Interviewer: The target is a DUF982 domain-containing protein from the Rhizobium/Agrobacterium group: MSVVVTTSASWRAPVLIRIGFGSSEAVRSPSEALDYLVERWPREVGDHHKIALHKCLVATTGAIPVEVAREAFISAAIEAYVLA

The starting antibody Fv, numbered sequentially along its heavy (H:) and light (L:) chains, is: VH: QVQLVQSGAEVKKPGASVKVSCKASGYTNTFYYTHWVRQAPGQGLEWMGETFLITGKATYNEKFKGKATMTRDTSTSTAYMELSSLRSEDTAVYYCTIDDLLSDFRFYWGQGTLVTVSS VL: DIVMTQTPLSLSVTPGQPASISCRSSQSFREYLDFFLLEWYLQKPGQSPKLLIYKVSERESGVPDRFSGSGSGTDFTLKISRVEAEDVGVYYCFQLVHDPATFGQGTKLEIK

Folding the sequences together gives this model.
């Protein structure tokens, strides 16, 4: 990842997701969310996936509040059927 | 400043294939999509698909699945689109454009590549 | 797929007069997280498309303030308050809210 991350501030509450057959996993920040969105997301992504990538990326630069990225991530997780 | 430079015009016979390149320069981040857009002579713009630079994952407009294959090379910041089984209807200008996630999806466009398929 | 329908498809305008181009989507677009991927492009003869307006109403750098965008839901408008000769070309609306991304059919602007 070539983008310089300037903040790793955590969400007030984690987002719980489950990908595949494993136990649920807690996602605590926009930077953690990017790892899931890029590396571990289901192949059949929808419209909210791109929005979540954008909001989480911009939140890591400090340009938007981290809780805005959380809302976008939840929407992508619902769309992908991974919200626990 | 961002510049997109596409490979030169191509003349092909029906049944051949062609691979168009799109090199991005002036970028330091990898969080962008490269989109391909075609414009047949005298016609409007038509979105063909996109590739995310980091993962190489391509998403295609259904109309072009099987016709177009979109790839990229991260080390050179170059996107590619290959068109197979060319037909005269594939004659068009093909544009690449970049959708930069850090800059609110403001697009930069390549100069276009004319592909002519002579019957 | 979302169909973007532009009206009119052709405009002939006297220099100095206003122009208005409508783009209607087949589905309602709701603003989500202050984010709305509706854009307007101008393609001048022989050139690549150039971004004029992004996020419904934000002018791209270097675009004159006589261009403005507005709209919500299904209805979006590009206005040119005072048309100049350099504005000739084809205008496209474009959505990137839903896959596949789609363009309107284009509106050709000519000078009378």
């Amino acid at each position: 990842m070539s983008v310089v991350v300037t903040t790793s501030a955590s969400w007030r509450a984690p987002v719980l997701i489950r990908i595949g057959f494993g136990s649920s996993e807690a996602v605590r920040s926009p930077s953690e969310a990017l790892d899931y969105l890029v590396e571990r997301w289901p192949r059949e992504v929808g419209d909210h996936h791109k929005i979540a990538l954008h909001k989480c990326l911009v939140a890591t630069t400090g340009a938007i509040p981290v809780e805005v990225a959380r809302e976008a991530f939840i929407s992508a997780a619902i769309e992908a059927y991974v919200l626990a | 400043q961002v510049q997109l430079v596409q490979s030169g015009a191509e003349v092909k016979k029906p049944g051949a294939s062609v691979k168009v390149s799109c090199k991005a320069s002036g970028y330091t981040n990898t969080f962008y999509y490269t989109h391909w857009v075609r414009q047949a002579p005298g016609q409007g713009l038509e979105w063909m698909g996109e590739t995310f630079l980091i993962t190489g994952k391509a998403t295609y407009n259904e109309k072009f699945k099987g016709k177009a294959t979109m790839t990229r090379d991260t080390s050179t910041s170059t996107a590619y689109m290959e068109l197979s089984s060319l037909r005269s209807e594939d004659t068009a200008v093909y544009y690449c454009t970049i959708d930069d996630l850090l800059s609110d999806f403001r697009f930069y466009w390549g100069q276009g590549t004319l592909v002519t398929v002579s019957s | 797929d979302i169909v973007m329908t532009q009206t009119p498809l052709s405009l002939s305008v006297t220099p100095g007069q206003p122009a208005s181009i409508s783009c209607r989507s087949s589905q309602s677009f709701r603003e989500y997280l202050d984010f709305f991927l509706l854009e307007w492009y101008l393609q001048k003869p022989g050139q690549s498309p150039k971004l004029l307006i992004y996020k419904v109403s934000e002018r791209e750098s270097g675009v004159p303030d006589r261009f403005s965008g507005s709209g919500s839901g299904t209805d979006f408008t590009l206005k040119i308050s005072r048309v100049e000769a350099e504005d000739v070309g084809v205008y496209y609306c474009f959505q990137l809210v839903h896959d596949p991304a789609t363009f309107g059919q284009g509106t050709k602007l000519e000078i009378k």

Designer: All structures and outcomes here are computed, and none is experimentally confirmed.

Interviewer: What comes of H:phenylalanine 31 to tyrosine, H:leucine 102 to threonine and L:leucine 96 to lysine?

Designer: The variant is predicted to bind worse. H:Phe31 and H:Leu102 share the target's Leu57, and L:Leu96 grazes its Lys50. Lost hydrophobic contact or charge repulsion could be responsible, but no reliable pose emerges.

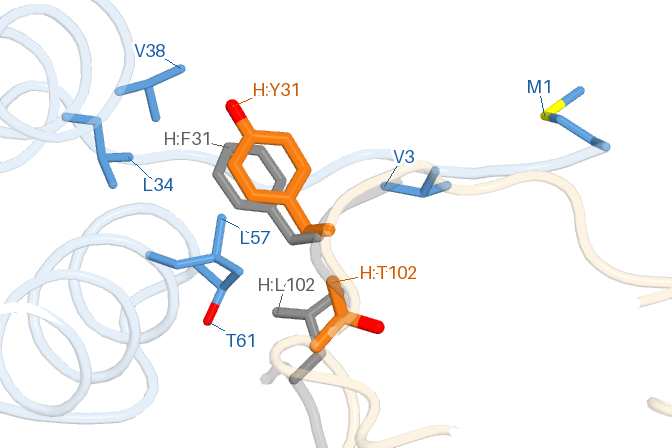
Tyrosine at H:31 and threonine at H:102 near Val38 and Leu57, with old side chains gray, new ones orange and target residues blue. These views use one predicted model apiece and draw its polar contacts as dashes; the text counts only contacts that most of the models share.

Interviewer: And H:isoleucine 54 to leucine, H:aspartate 99 to glycine and H:phenylalanine 105 to leucine?

Designer: Together they are predicted to be neutral, so the parent stays. The H:Asp99 salt bridge to target Lys50 disappears, along with packing by H:Phe105 and some by H:Phe31. Perhaps in compensation, L:Asp99 pairs with Lys50 and H:Leu54 settles against target Val38.

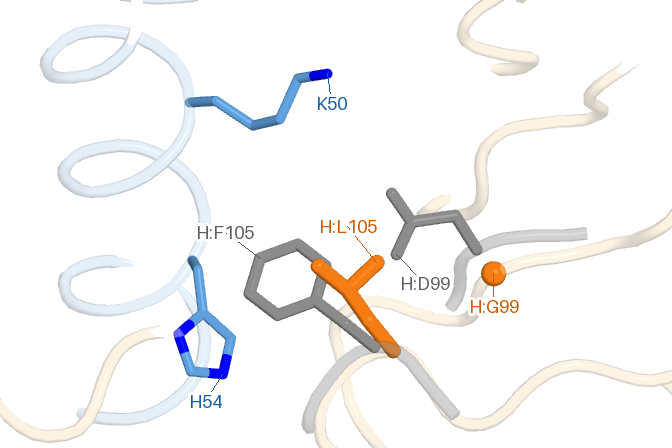
Leucine at H:105 and glycine at H:99, with Lys50 and His54.

Interviewer: Next, H:lysine 57 to phenylalanine with L:tyrosine 32 to phenylalanine?

Designer: That is computed to be unfavorable. In the parent, H:Lys57 hydrogen-bonds to the target's Arg43 backbone, and L:Tyr32 to its Ser75 and Glu71 backbone. Phenylalanine side chains cannot do this, though the new arrangement is uncertain.

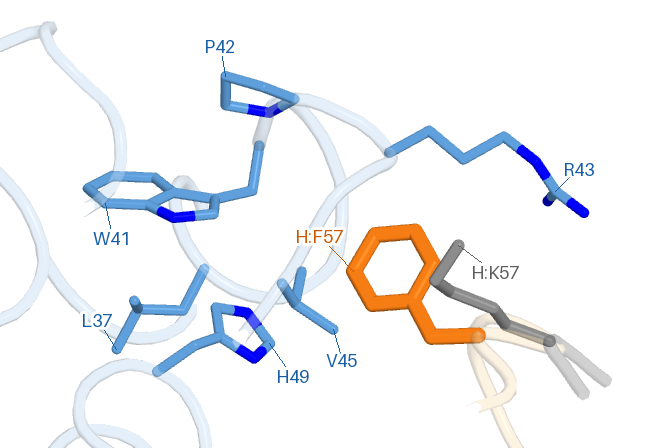
Phenylalanine at H:57 near Trp41, Arg43 and Val45.

Interviewer: What about H:tyrosine 33 to glycine, H:phenylalanine 52 to glutamine and L:leucine 33 to phenylalanine?

Designer: These are predicted to destabilize the complex. Two rings that lie against target Lys50 and Leu53 vanish, while the leucine beside target Glu71 and Ala72 gives way to something bulkier. I cannot apportion the blame.

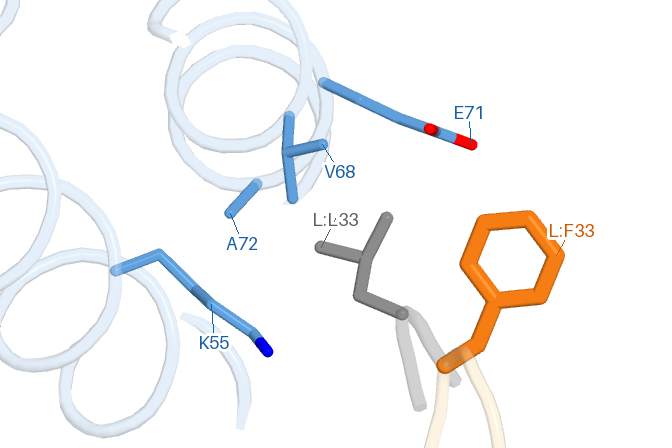
Phenylalanine at L:33 near Lys55, Glu71 and Ala72.

Interviewer: H:lysine 57 to glutamate, H:phenylalanine 105 to serine and L:histidine 98 to aspartate?

Designer: Binding is predicted to be far worse, with no dependable pose. L:His98 hydrogen-bonds to target Asp47, which an aspartate might repel. The Arg43 backbone also loses its lysine partner, and Lys50 and His54 lose an aromatic neighbor.

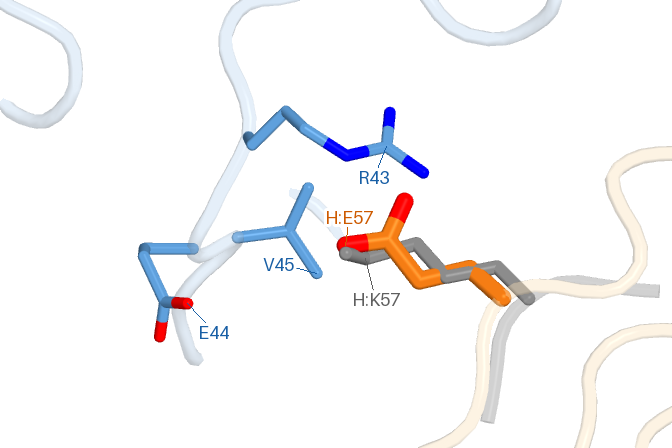
Glutamate at H:57 near Arg43, Glu44 and Val45.

Interviewer: And H:tyrosine 33 to valine alone?

Designer: It is predicted to be strongly deleterious. This CDR-H1 ring rests against target Lys50, and valine is probably too short to replace it.

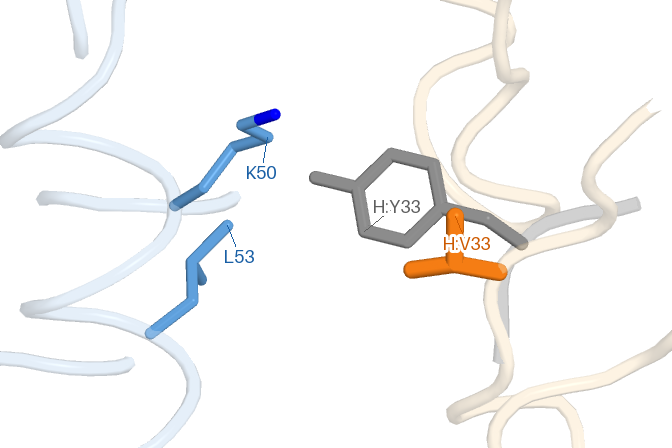
Valine at H:33, with Lys50 and Leu53.

Interviewer: How does L:aspartate 99 to threonine fare?

Designer: It is predicted to bind better and becomes the parent. This CDR-L3 position keeps its backbone hydrogen bond to target Asp47 while shedding a negative charge beside it, which likely relieves repulsion. H:Leu101 also gains contact with Lys50.

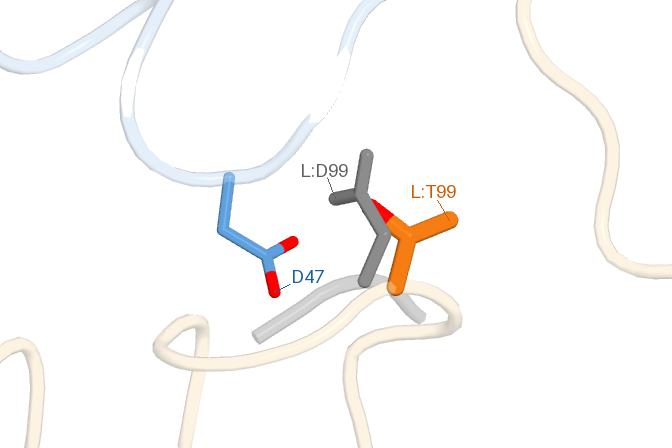
Threonine at L:99 beside Asp47.

Interviewer: Then L:valine 97 to threonine?

Designer: The substitution is predicted to be neutral and is not kept. Either residue only brushes target Asp47, so a hydroxyl seems to offer little.

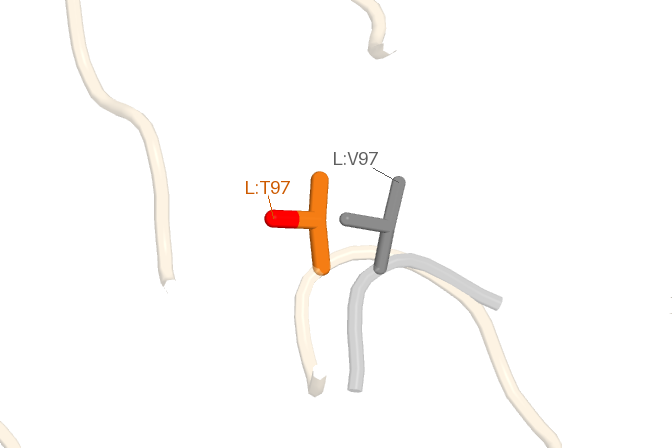
Threonine replacing valine at L:97.

Interviewer: What follows from H:leucine 101 to tyrosine with L:leucine 33 to valine?

Designer: The pair is computed to be very unfavorable. H:Leu101 nestles against target Lys50 and Leu53, its backbone bonded to His54, whereas L:Leu33 only skims Ile51 in this parent. Tyrosine may crowd the helix, but the model cannot place the variant reliably.

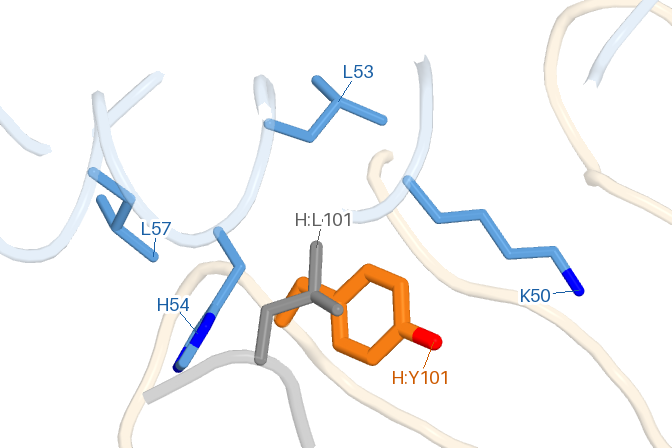
Tyrosine at H:101 among Lys50, Leu53, His54 and Leu57.

Interviewer: H:phenylalanine 31 to glutamine?

Designer: That is predicted to bind much worse. The ring covers target Leu57, and a flexible, polar amide presumably suits that hydrophobic surface poorly.

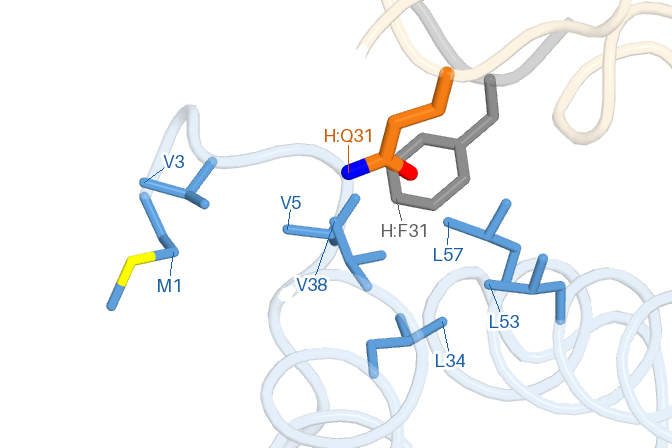
Glutamine at H:31 near Val3, Val38 and Leu57.

Interviewer: How about H:isoleucine 54 to phenylalanine, H:threonine 55 to asparagine and L:threonine 99 to aspartate?

Designer: They are predicted to destabilize the complex greatly. Both heavy-chain positions border target Val38, and the third substitution restores the charge by Asp47. Repulsion plausibly contributes, but no trustworthy structure separates the effects.

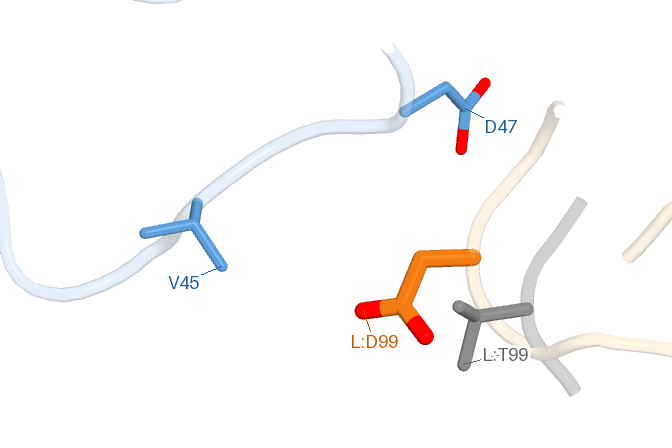
Aspartate at L:99, with Val45 and Asp47.

Interviewer: And H:glutamate 50 to lysine?

Designer: This is predicted to be highly deleterious. The CDR-H2 glutamate forms a salt bridge with target Lys50, so reversing its charge probably turns attraction into repulsion.

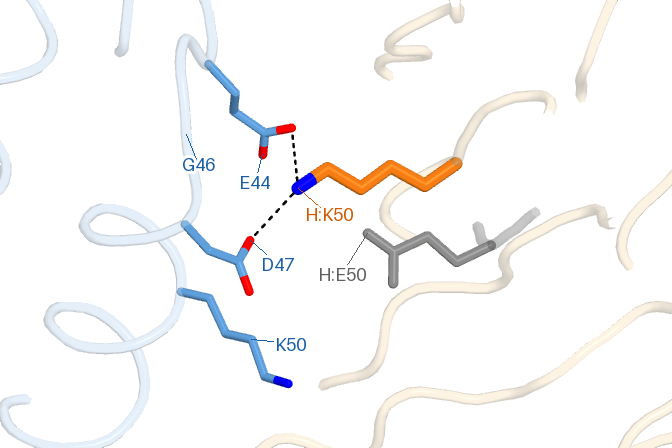
Lysine at H:50 near Asp47 and Lys50.

Interviewer: What about H:threonine 55 to asparagine, H:aspartate 99 to phenylalanine and H:aspartate 104 to leucine?

Designer: The set is predicted to stabilize the complex, and all three carry forward. H:Asn55 adds a hydrogen bond to the target's Val38 backbone. In CDR-H3, H:Phe99 trades a salt bridge for packing on Lys50, and H:Leu104 leans on His54, which aspartate hardly reached. Together these apparently outweigh contacts lost by H:Leu101 and H:Phe105.

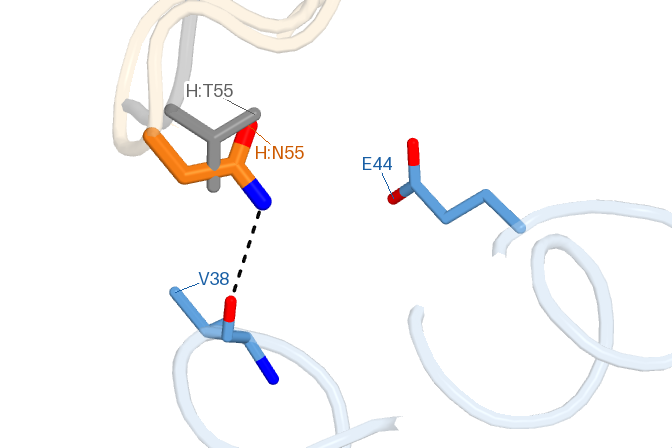
Asparagine at H:55, with Val38 and Glu44.

Interviewer: Next, H:tyrosine 33 to aspartate?

Designer: It is predicted to bind far worse. An acid might seem a natural partner for target Lys50, but this result and the valine one suggest the position needs a ring against the lysine's hydrocarbon stem.

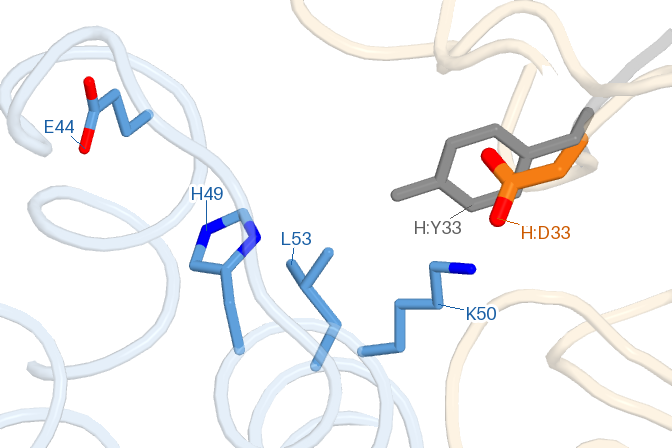
Aspartate at H:33 near Glu44, Lys50 and Leu53.

Interviewer: And H:phenylalanine 31 to tyrosine with L:tyrosine 32 to phenylalanine?

Designer: This is computed to be favorable and becomes the parent. H:Tyr31 keeps target Leu57 but leaves Met1. L:Phe32 gives up the Ser75 hydrogen bond yet still sits against His48, Ile51 and Ser75. L:Leu33 gains Val68 and L:Phe35 gains Lys50, hinting at a closer fit. Both substitutions appeared in losing rounds, so context evidently matters.

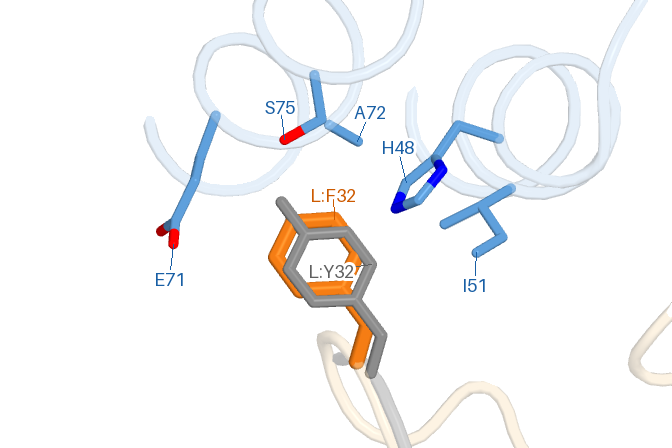
Phenylalanine at L:32 among His48, Ile51 and Ser75.

Interviewer: H:lysine 57 to phenylalanine, L:glutamate 31 to leucine and L:valine 97 to threonine?

Designer: They are predicted to be neutral, leaving the parent in place. H:Phe57 exchanges the Arg43 hydrogen bond for packing along the target's Trp41, Pro42, Arg43 and Val45. The two light-chain positions have little or no target contact. Elsewhere, L:Phe32 gains Ala72 while H:Phe99 loses Lys50.

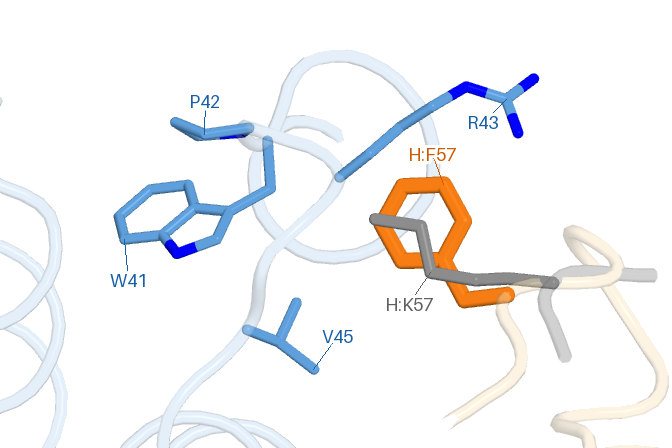
Phenylalanine at H:57 with Trp41, Pro42, Arg43 and Val45.

Interviewer: What of L:phenylalanine 32 to tyrosine, L:phenylalanine 35 to leucine and L:threonine 99 to valine?

Designer: They are computed to be strongly unfavorable. L:Tyr32 retains only target His48, L:Leu35 loses the ring's contacts with Lys50, Ile51 and His54, and neighboring L:Leu33 loses Lys55, Val68 and Glu71. L:Val99 keeps the backbone bond to Asp47, so I suspect the loosened CDR-L1.

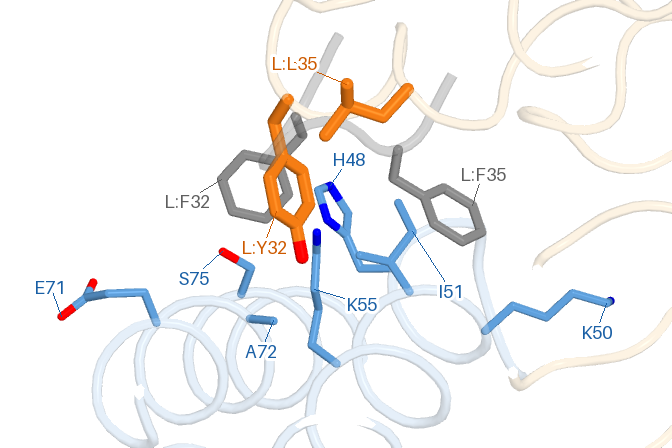
Tyrosine at L:32 and leucine at L:35 near His48, Ile51 and Lys55.

Interviewer: And H:glutamate 50 to aspartate?

Designer: The variant is predicted to bind worse. The charge remains but the salt bridge to target Lys50 is gone, probably because aspartate is one carbon shorter.

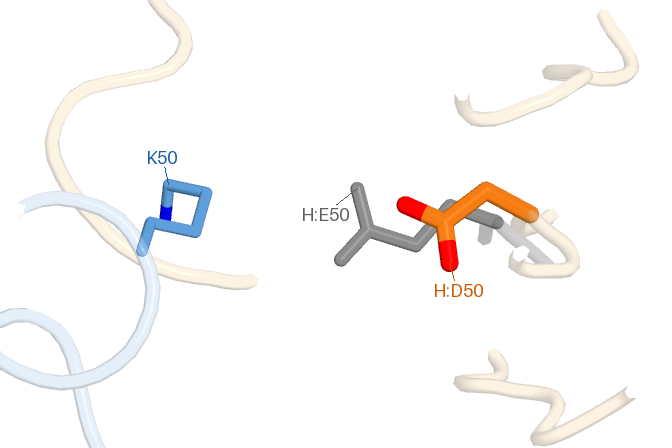
Aspartate at H:50, with Lys50.

Interviewer: Which design comes out best overall?

Designer: The one from round fifteen, carrying H:Tyr31, H:Asn55, H:Phe99, H:Leu104, L:Phe32 and L:Thr99. It is predicted to bind far better than the start, with moderate confidence in the interface.

Its sequence is: VH: QVQLVQSGAEVKKPGASVKVSCKASGYTNTYYYTHWVRQAPGQGLEWMGETFLINGKATYNEKFKGKATMTRDTSTSTAYMELSSLRSEDTAVYYCTIFDLLSLFRFYWGQGTLVTVSS VL: DIVMTQTPLSLSVTPGQPASISCRSSQSFREFLDFFLLEWYLQKPGQSPKLLIYKVSERESGVPDRFSGSGSGTDFTLKISRVEAEDVGVYYCFQLVHTPATFGQGTKLEIK

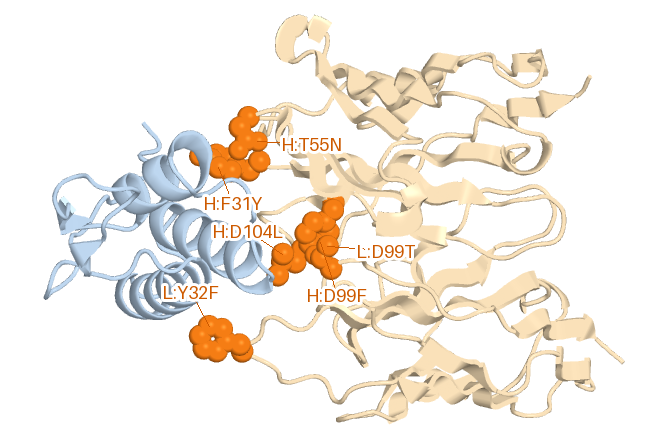
The final complex, with target pale blue, binder pale orange and changed side chains as orange spheres.

Interviewer: So what does this target want?

Designer: The predictions favor surrounding its Lys50 with a full-length glutamate at H:50 and a ring at H:33. They also favor an aromatic at H:31 over Leu57 and an uncharged L:99 beside Asp47.

Substitutions made in groups give less certain support for hydrophobic cover along that same helix, from H:Phe52, H:Phe99, H:Leu101, H:Leu104, L:Phe32 and L:Phe35, and for H:Asn55 bonding to the Val38 backbone. Avoid acids near Asp47, a positive or shortened side chain at H:50, and replacing the rings at H:31 and H:33 with smaller, nonaromatic residues.